# A nanobody against an Oscillibacter ACT domain

The binder covered one flank of an ACT domain-containing protein from Oscillibacter sp.: a helix rich in charged side chains, the loop after it and the β-strand that follows. Nothing was measured at the bench; the structures are predictions, and each effect was called from a model's assessment of the interface.

Target sequence: MVQPFNNMRSGRIITFYSLLKDKPGVLSTVLSLFAASGANILTINQSIPTNGCAAVTISAETSDMTVALDEMVERIISEREIIKFEILAG

Starting nanobody (VHH): EVQLVESGGGLVQTGDSLRLSCAASGSILSNNPVAWFRQAPGKQRELVARVFSSGGTEYADFAKVRFTISRDTAKQTVYLQMSSLRPEDTAVYYCAVLLRGWKYWGQGTQVTVSS

Modelled complex:
């Protein structure tokens, strides 16, 4: 018998790459947008800032999101201090 | 190379309408998300309106009634139609496009609204 529950419990974990200006509050703004979109953040890895910018890798569970994945990405990159934001892996 | 050129700004009076244009080389304004931002003197740059890759739109609260963003893929141009302009709309208006994870900006166009 096929187990549909296993398929539904198979979450969609997406890894995002972000290049942020190194200013107070910028990362928290990104995390707030993940939360507002219903994405459940699993990991955050931030590099040491270089040239006034920091690279941040975020992994999130996306199966219960309330907006389309592309729409969340577009909302995040629209923030003033965000230089780059993209999906790396699903 | 990505090049965005805003145009259509100028000096107008309270109550006037103005249409800003954001033109790009190539086909980058067909499917990519585009947004208009503005920056008034002494203030931080703020979102005015955006069009998503899906074609959906979203507006800042101050813009919802008076401004309309639209896309003309044949002309590779995105417009911001501004109506009922007020002195507080005075700012440099910028367009930005999201392309392959990067955000690219135009040079800006000045809008000045006199009372």
């Amino acid at each position: 018998m096929v187990q549909p529950f296993n398929n539904m419990r198979s979450g969609r974990i997406i890894t995002f790459y972000s290049l942020l200006k190194d200013k107070p509050g910028v990362l928290s703004t990104v995390l707030s947008l993940f939360a507002a979109s219903g994405a459940n953040i699993l990991t955050i890895n931030q590099s040491i800032p270089t040239n006034g910018c920091a690279a941040v890798t975020i992994s999130a569970e996306t199966s219960d999101m309330t907006v389309a994945l592309d729409e969340m990405v577009e909302r995040i990159i629209s923030e003033r201090e965000i230089i780059k934001f993209e999906i790396l892996a699903g | 190379e990505v090049q965005l050129v805003e145009s259509g700004g100028g000096l107008v009076q309270t109550g006037d309408s103005l249409r800003l244009s954001c033109a790009a080389s190539g086909s980058i304004l067909s499917n990519n998300p585009v947004a208009w931002f503005r920056q008034a003197p002494g203030k931080q740059r703020e979102l005015v309106a955006r069009v998503f890759s899906s074609g959906g739109t979203e507006y800042a609260d101050f813009a919802k009634v008076r401004f309309t963003i639209s896309r003309d893929t044949a002309k590779q141009t995105v417009y911001l139609q501004m109506s009922s302009l007020r002195p507080e709309d005075t700012a440099v208006y910028y367009c930005a496009v999201l392309l392959r994870g990067w955000k690219y900006w135009g040079q800006g166009t000045q809008v000045t609204v006199s009372s």

Residues are numbered sequentially along each chain, not by an antibody scheme. Initially, the binder's CDR1 and CDR2 faced the target helix around E74 and R75, its framework met target S78 and R80, and CDR3 lay along target I83 to F85. Each step mutated the incumbent, the best design up to that point, and was compared with it.

## Step 1: G101W

With G101W in CDR3, predicted affinity fell. The glycine had formed a main-chain hydrogen bond with target F85. The variant could not be placed reliably, so it was unclear why tryptophan fitted poorly in this setting. The starting design remained the incumbent.

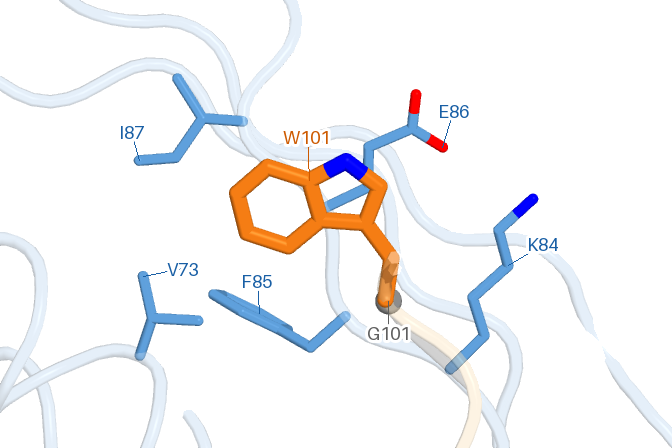
G101W near target K84, F85, E86 and I87, with the old side chain in gray, the new one in orange and target residues in blue. Throughout, dashed lines are the polar contacts of just the one model drawn; the discussion ignores those that don't recur across predictions.

## Step 2: K103R

K103R, also in CDR3, was predicted to destabilize the complex and was dropped. The lysine had hydrogen-bonded to the backbone of target I77, E79 and I82 and rested against I77, while its main chain paired with target I83. Arginine gave no dependable pose. It keeps the charge, but its broad, flat tip may not suit a spot that holds a compact ammonium group.

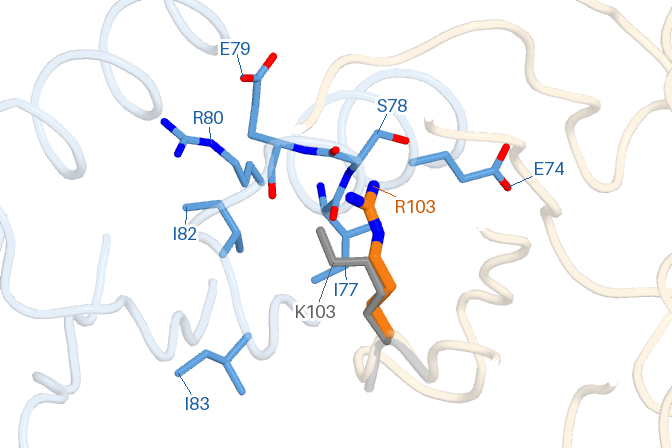
K103R beside target I77, E79, I82 and I83.

## Step 3: K103Q

Predicted affinity also fell with K103Q, and the model was again unsure of the binding mode. Glutamine can donate hydrogen bonds but is shorter and neutral. Together with step 2, this suggested that the carbonyls at the end of the target helix favor lysine's combination of reach, charge and shape. K103 stayed.

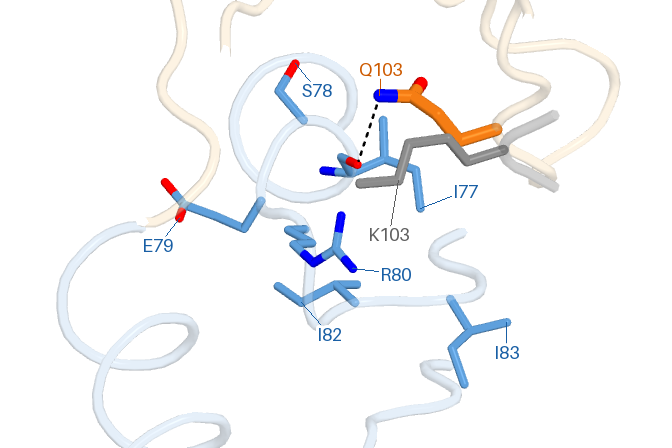
K103Q beside target I77, E79, I82 and I83.

## Step 4: P33A, W102R

The pair P33A in CDR1 and W102R in CDR3 raised predicted affinity and became the incumbent. The binder shifted on the target. P33 had touched target E74, whereas A33 lay against target D70 and made a backbone hydrogen bond to it. W102 had covered target L19, I83 and K84, whereas R102 formed a salt bridge with target E86.

In CDR2, R50 left target R75 for a salt bridge with E74, and S53 moved its hydrogen bonding from target E74 to D70. Better charge pairing may have helped, but neither mutation was tested alone.

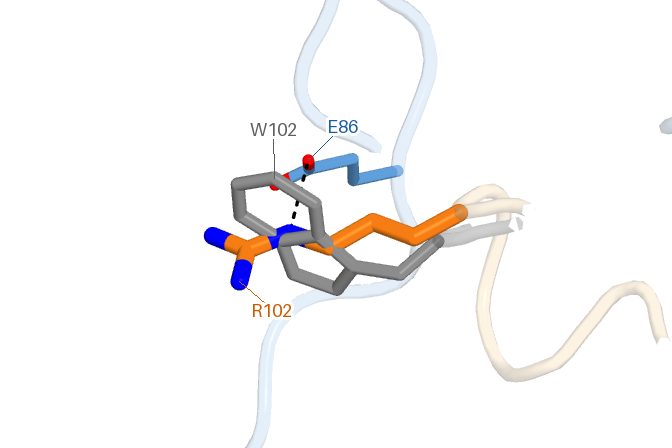
W102R and target E86, with the old binder superposed on the new pose.

## Step 5: E58S, L98P, R100V

Combining E58S in CDR2 with L98P and R100V in CDR3 sent predicted affinity sharply down, and all were discarded. E58 had formed a salt bridge with target R75, L98 had nestled against target V73, E74 and I77, and R100 had hydrogen-bonded to the backbone of target I87 and L88. No reliable complex emerged. Lost polar bonds or a proline-distorted loop could each have been responsible.

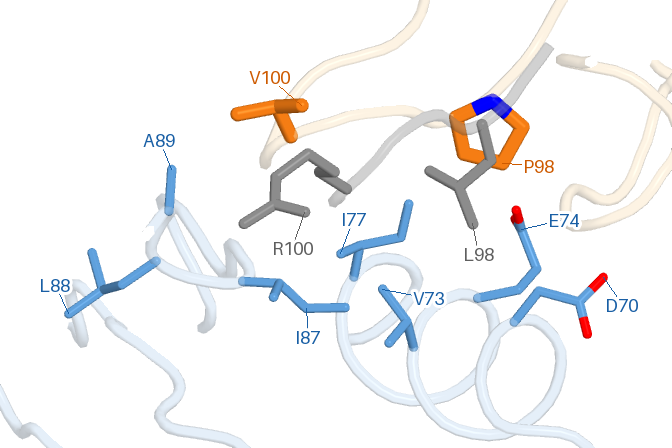
R100V and L98P among target V73, E74, I77, I87 and L88.

## Step 6: N32Y, F52R

N32Y in CDR1 and F52R in CDR2 were together predicted to destabilize the complex severely, so the incumbent stood. N32 had only grazed target D70, while F52 had lain across target D70, E71 and E74. Arginine might seem a natural partner for these acids, yet the variant's position was unresolved. The phenyl ring may have been missed, or the tyrosine may have crowded the interface.

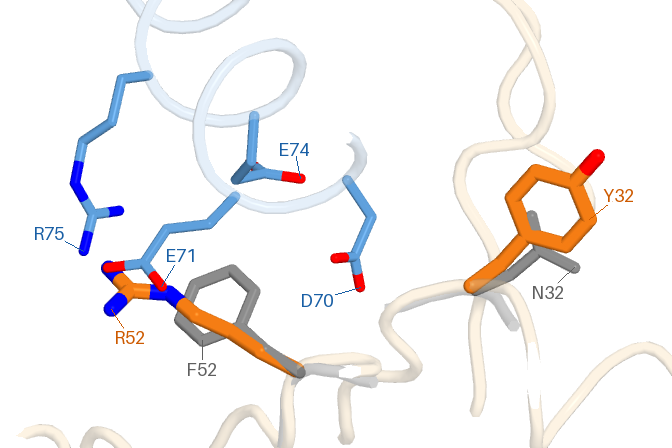
F52R and N32Y facing target D70, E71, E74 and R75.

## Step 7: G101W

Tried again, now alongside A33 and R102, G101W lowered predicted affinity steeply and was rejected. G101 had only brushed target V73, I77, F85 and E86. W101 leaned on target K84 and E86, but the binder moved: A33 exchanged target D70 for E74, and R50 turned from target E74 to R75 and S78. The new ring contacts apparently did not repay the disturbance.

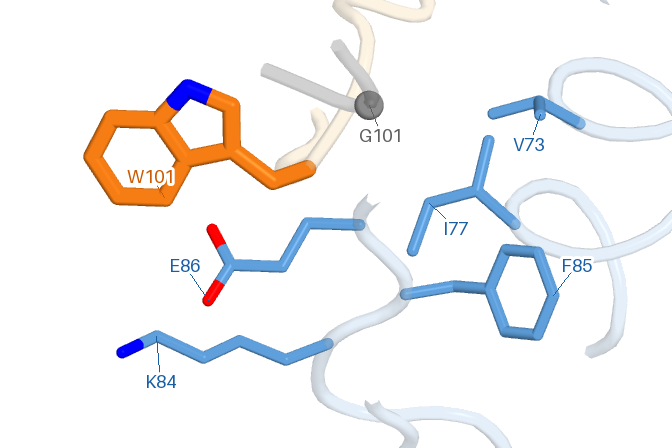
G101W near target V73, I77, K84, F85 and E86.

## Step 8: A33F

Predicted affinity rose with A33F, which was carried forward. The alanine had sat at target D70; the phenylalanine lay against target E74 and I77, where a ring can cover both the glutamate's aliphatic stem and a hydrophobic side chain.

The pose shifted again. Framework F37 regained target S78, and Q44 recovered its hydrogen bond to target R80, while R50 lost its salt bridge with target E74 and S53 its bond to target D70. The gain may have reflected this reseating as much as the ring itself.

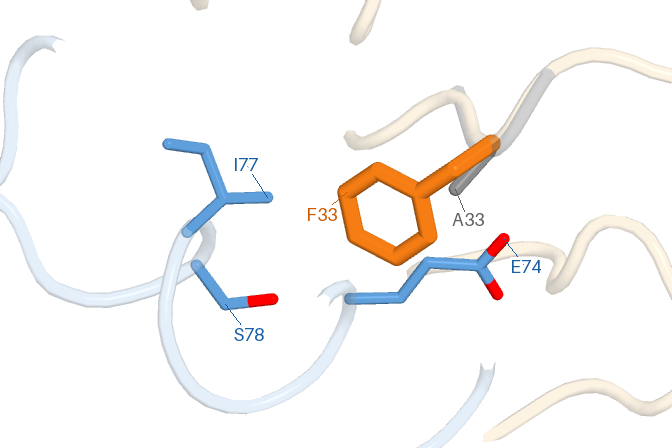
A33F by target E74, I77 and S78, with the old binder superposed on the new pose.

## Step 9: R102S, K103R

A large fall in predicted affinity followed the CDR3 mutations R102S and K103R, and neither was kept. R102 had by then been only loosely in touch with target L19, I83 and K84, while K103 still held the target backbone at the helix end. The variant had no trustworthy placement. Step 2 made K103R the likelier cause, although R102S may have contributed.

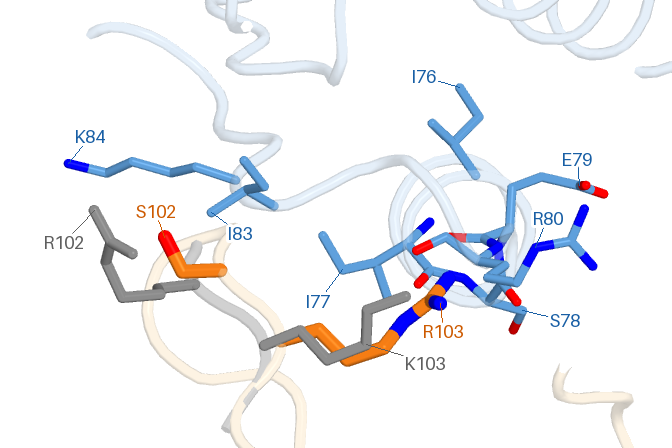
K103R and R102S near target I77, E79, I83 and K84.

## Step 10: F33L

F33L was predicted to destabilize the complex, and F33 was retained. Leucine still touched target E74 but gave up I77 for D70. The binder slid toward the arrangement seen with alanine: R50 paired with target E74, and the framework contacts with target S78 and R80 made by F37 and Q44 were lost. Hydrophobicity alone seemed insufficient without the ring's size and shape.

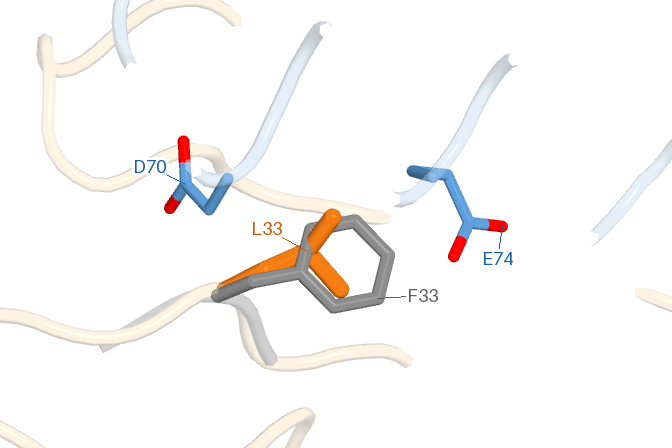
F33L by target D70 and E74, with the old binder superposed on the new pose.

## Step 11: E58W

On its own, E58W caused a steep drop in predicted affinity and was set aside. E58 had sat near the like-charged target E71 but also formed the salt bridge with target R75. The variant could not be docked with confidence. Losing the bridge, adding bulk, or both presumably outweighed any relief from repulsion.

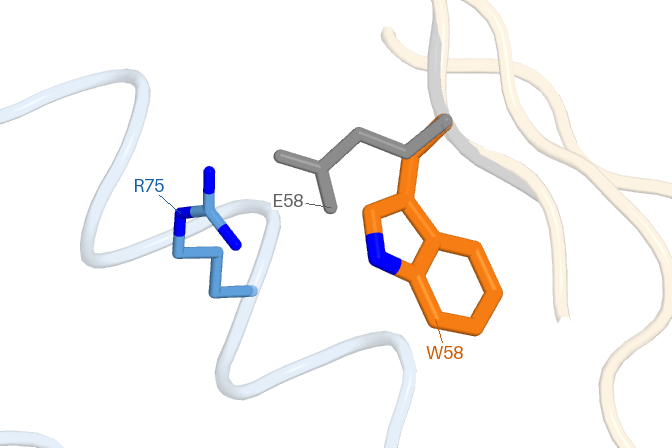
E58W beside target R75.

## Step 12: F33R, R50K, S53K

F33R in CDR1, with R50K and S53K in CDR2, was predicted to destabilize the complex greatly. F33 had covered target E74 and I77, R50 had hydrogen-bonded to target S78, and S53 to target E74. The model found no convincing arrangement, so the mutations could not be judged separately. Extra positive charge facing the helix acids evidently did not replace those fitted contacts, and the incumbent was unchanged.

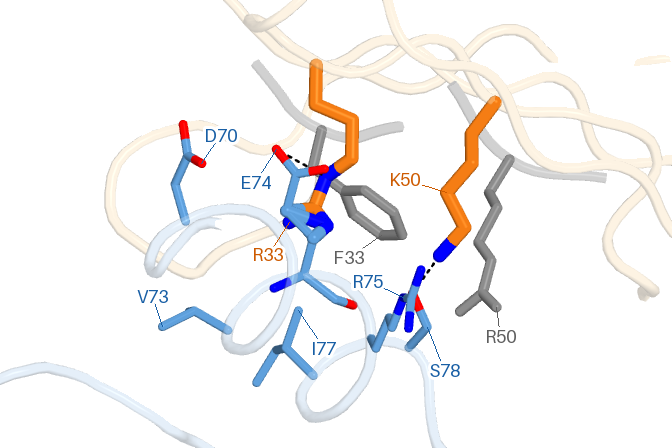
F33R and R50K along target D70, E74, R75, I77 and S78.

## Step 13: L98Y, G101W, R102W

The CDR3 mutations L98Y, G101W and R102W lifted predicted affinity, giving a new incumbent. L98 had touched only target I77; Y98 spanned target V73, E74 and I77 and hydrogen-bonded to the backbone of target F85, linking helix and strand. W101 kept the glycine's main-chain bond to F85 and spread over target K84 through I87. W102, the original residue, restored close contact with target L19, I83 and K84. Binder F37 lost touch with target S78.

G101W had lowered predicted affinity in steps 1 and 7, so its fit probably depended on companions such as F33 or Y98. No single mutation could be credited.

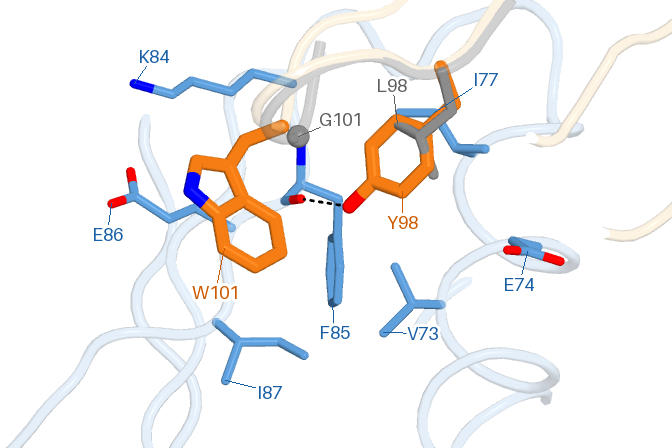
G101W and L98Y against target V73, E74, I77 and K84 through I87.

## Step 14: W101N

W101N reduced predicted affinity, so the tryptophan stayed. Asparagine preserved the main-chain bond to target F85 and still touched K84 and E86, but no longer covered F85 and I87. Binder Y98 also lost contact with target E74. In this background, the large ring appeared to add useful burial beyond the backbone pairing.

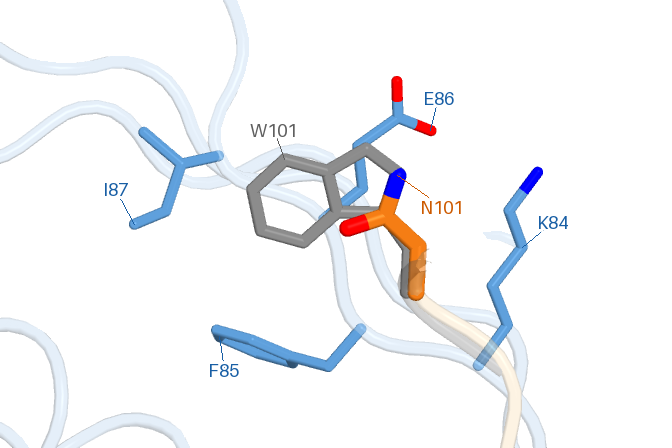
W101N against target K84, F85, E86 and I87.

## Step 15: R50Q, Y98F

Together, R50Q and Y98F were predicted to destabilize the complex and were not adopted. Q50 removed the like-charge pairing with target R75 but lost the hydrogen bond to target S78, which it scarcely reached. F98 kept the contacts with target V73, E74 and I77 but had no hydroxyl for the F85 backbone. Binder F37 picked up target R80. Either missing hydrogen bond could explain the decline.

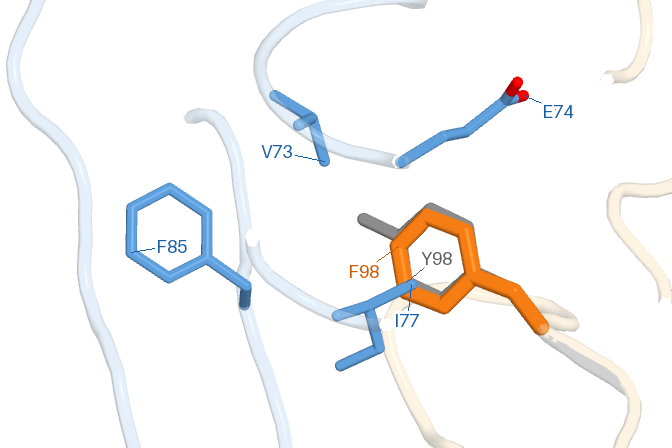
Y98F among target V73, E74, I77 and F85.

## Step 16: R50Y, S53N

Predicted affinity was essentially unchanged by R50Y and S53N, and the incumbent was kept. Y50 rested on target S78 without the arginine's hydrogen bond or its charge near target R75. N53 retained the serine's bonds to target E74 and added one to D70, and binder F37 touched target R80. Gains and losses may have cancelled, or both positions may simply tolerate these residues.

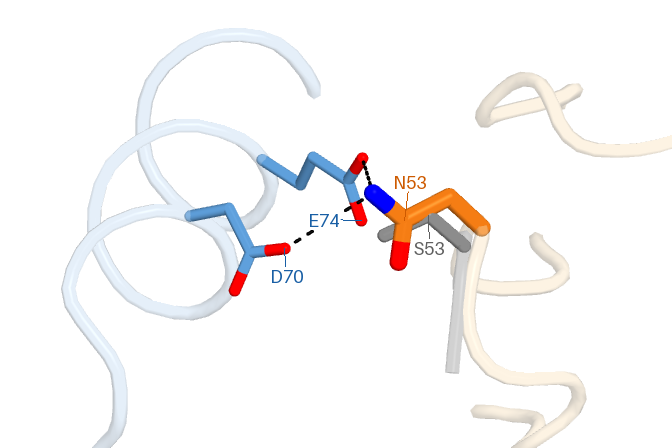
S53N facing target D70 and E74.

## The best design and what the target wants

The design from step 13 was best overall, with a confidently modelled interface and a predicted affinity far above that of the start. Its net mutations were P33F, L98Y and G101W.

Final sequence: EVQLVESGGGLVQTGDSLRLSCAASGSILSNNFVAWFRQAPGKQRELVARVFSSGGTEYADFAKVRFTISRDTAKQTVYLQMSSLRPEDTAVYYCAVYLRWWKYWGQGTQVTVSS

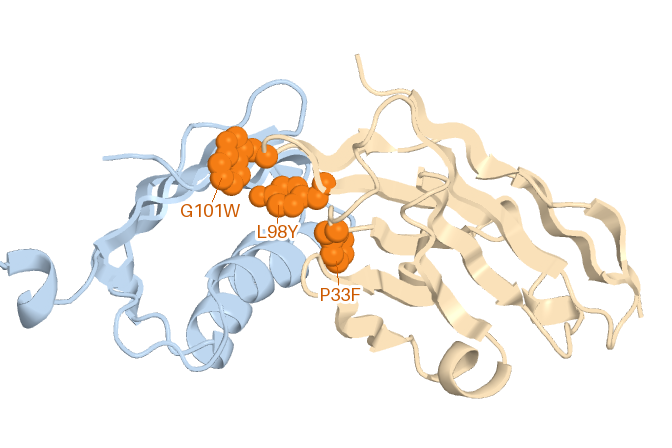
The whole final complex, with the target in pale blue, the binder in pale orange and side chains that differ from the start as orange spheres.

The predictions favored aromatic cover of the helix and strand, held by a few specific polar contacts. On the helix, they preferred phenylalanine at binder position 33 to alanine or leucine, lying over target E74 and I77. Y98 bridged that patch to the target F85 backbone. On the strand, W101 covered target K84 through I87 and W102 covered target L19, I83 and K84, although W101 was favorable only in the background containing F33, Y98 and W102.

The clearest polar preferences were lysine at binder position 103, for the backbone of target I77, E79 and I82, and glutamate at 58, opposite target R75. Binder F52 lay across target E71, E74 and R75, and Q44 and R45 held target R80, but none was tested alone. Positions 50 and 53 accepted tyrosine and asparagine as a pair.

The predictions argued against replacing K103, even with arginine, against giving up E58, and against adding bulk at 101 without supporting changes. They also disfavored the combinations that traded F33 or F52 for arginine, however acidic the helix looked.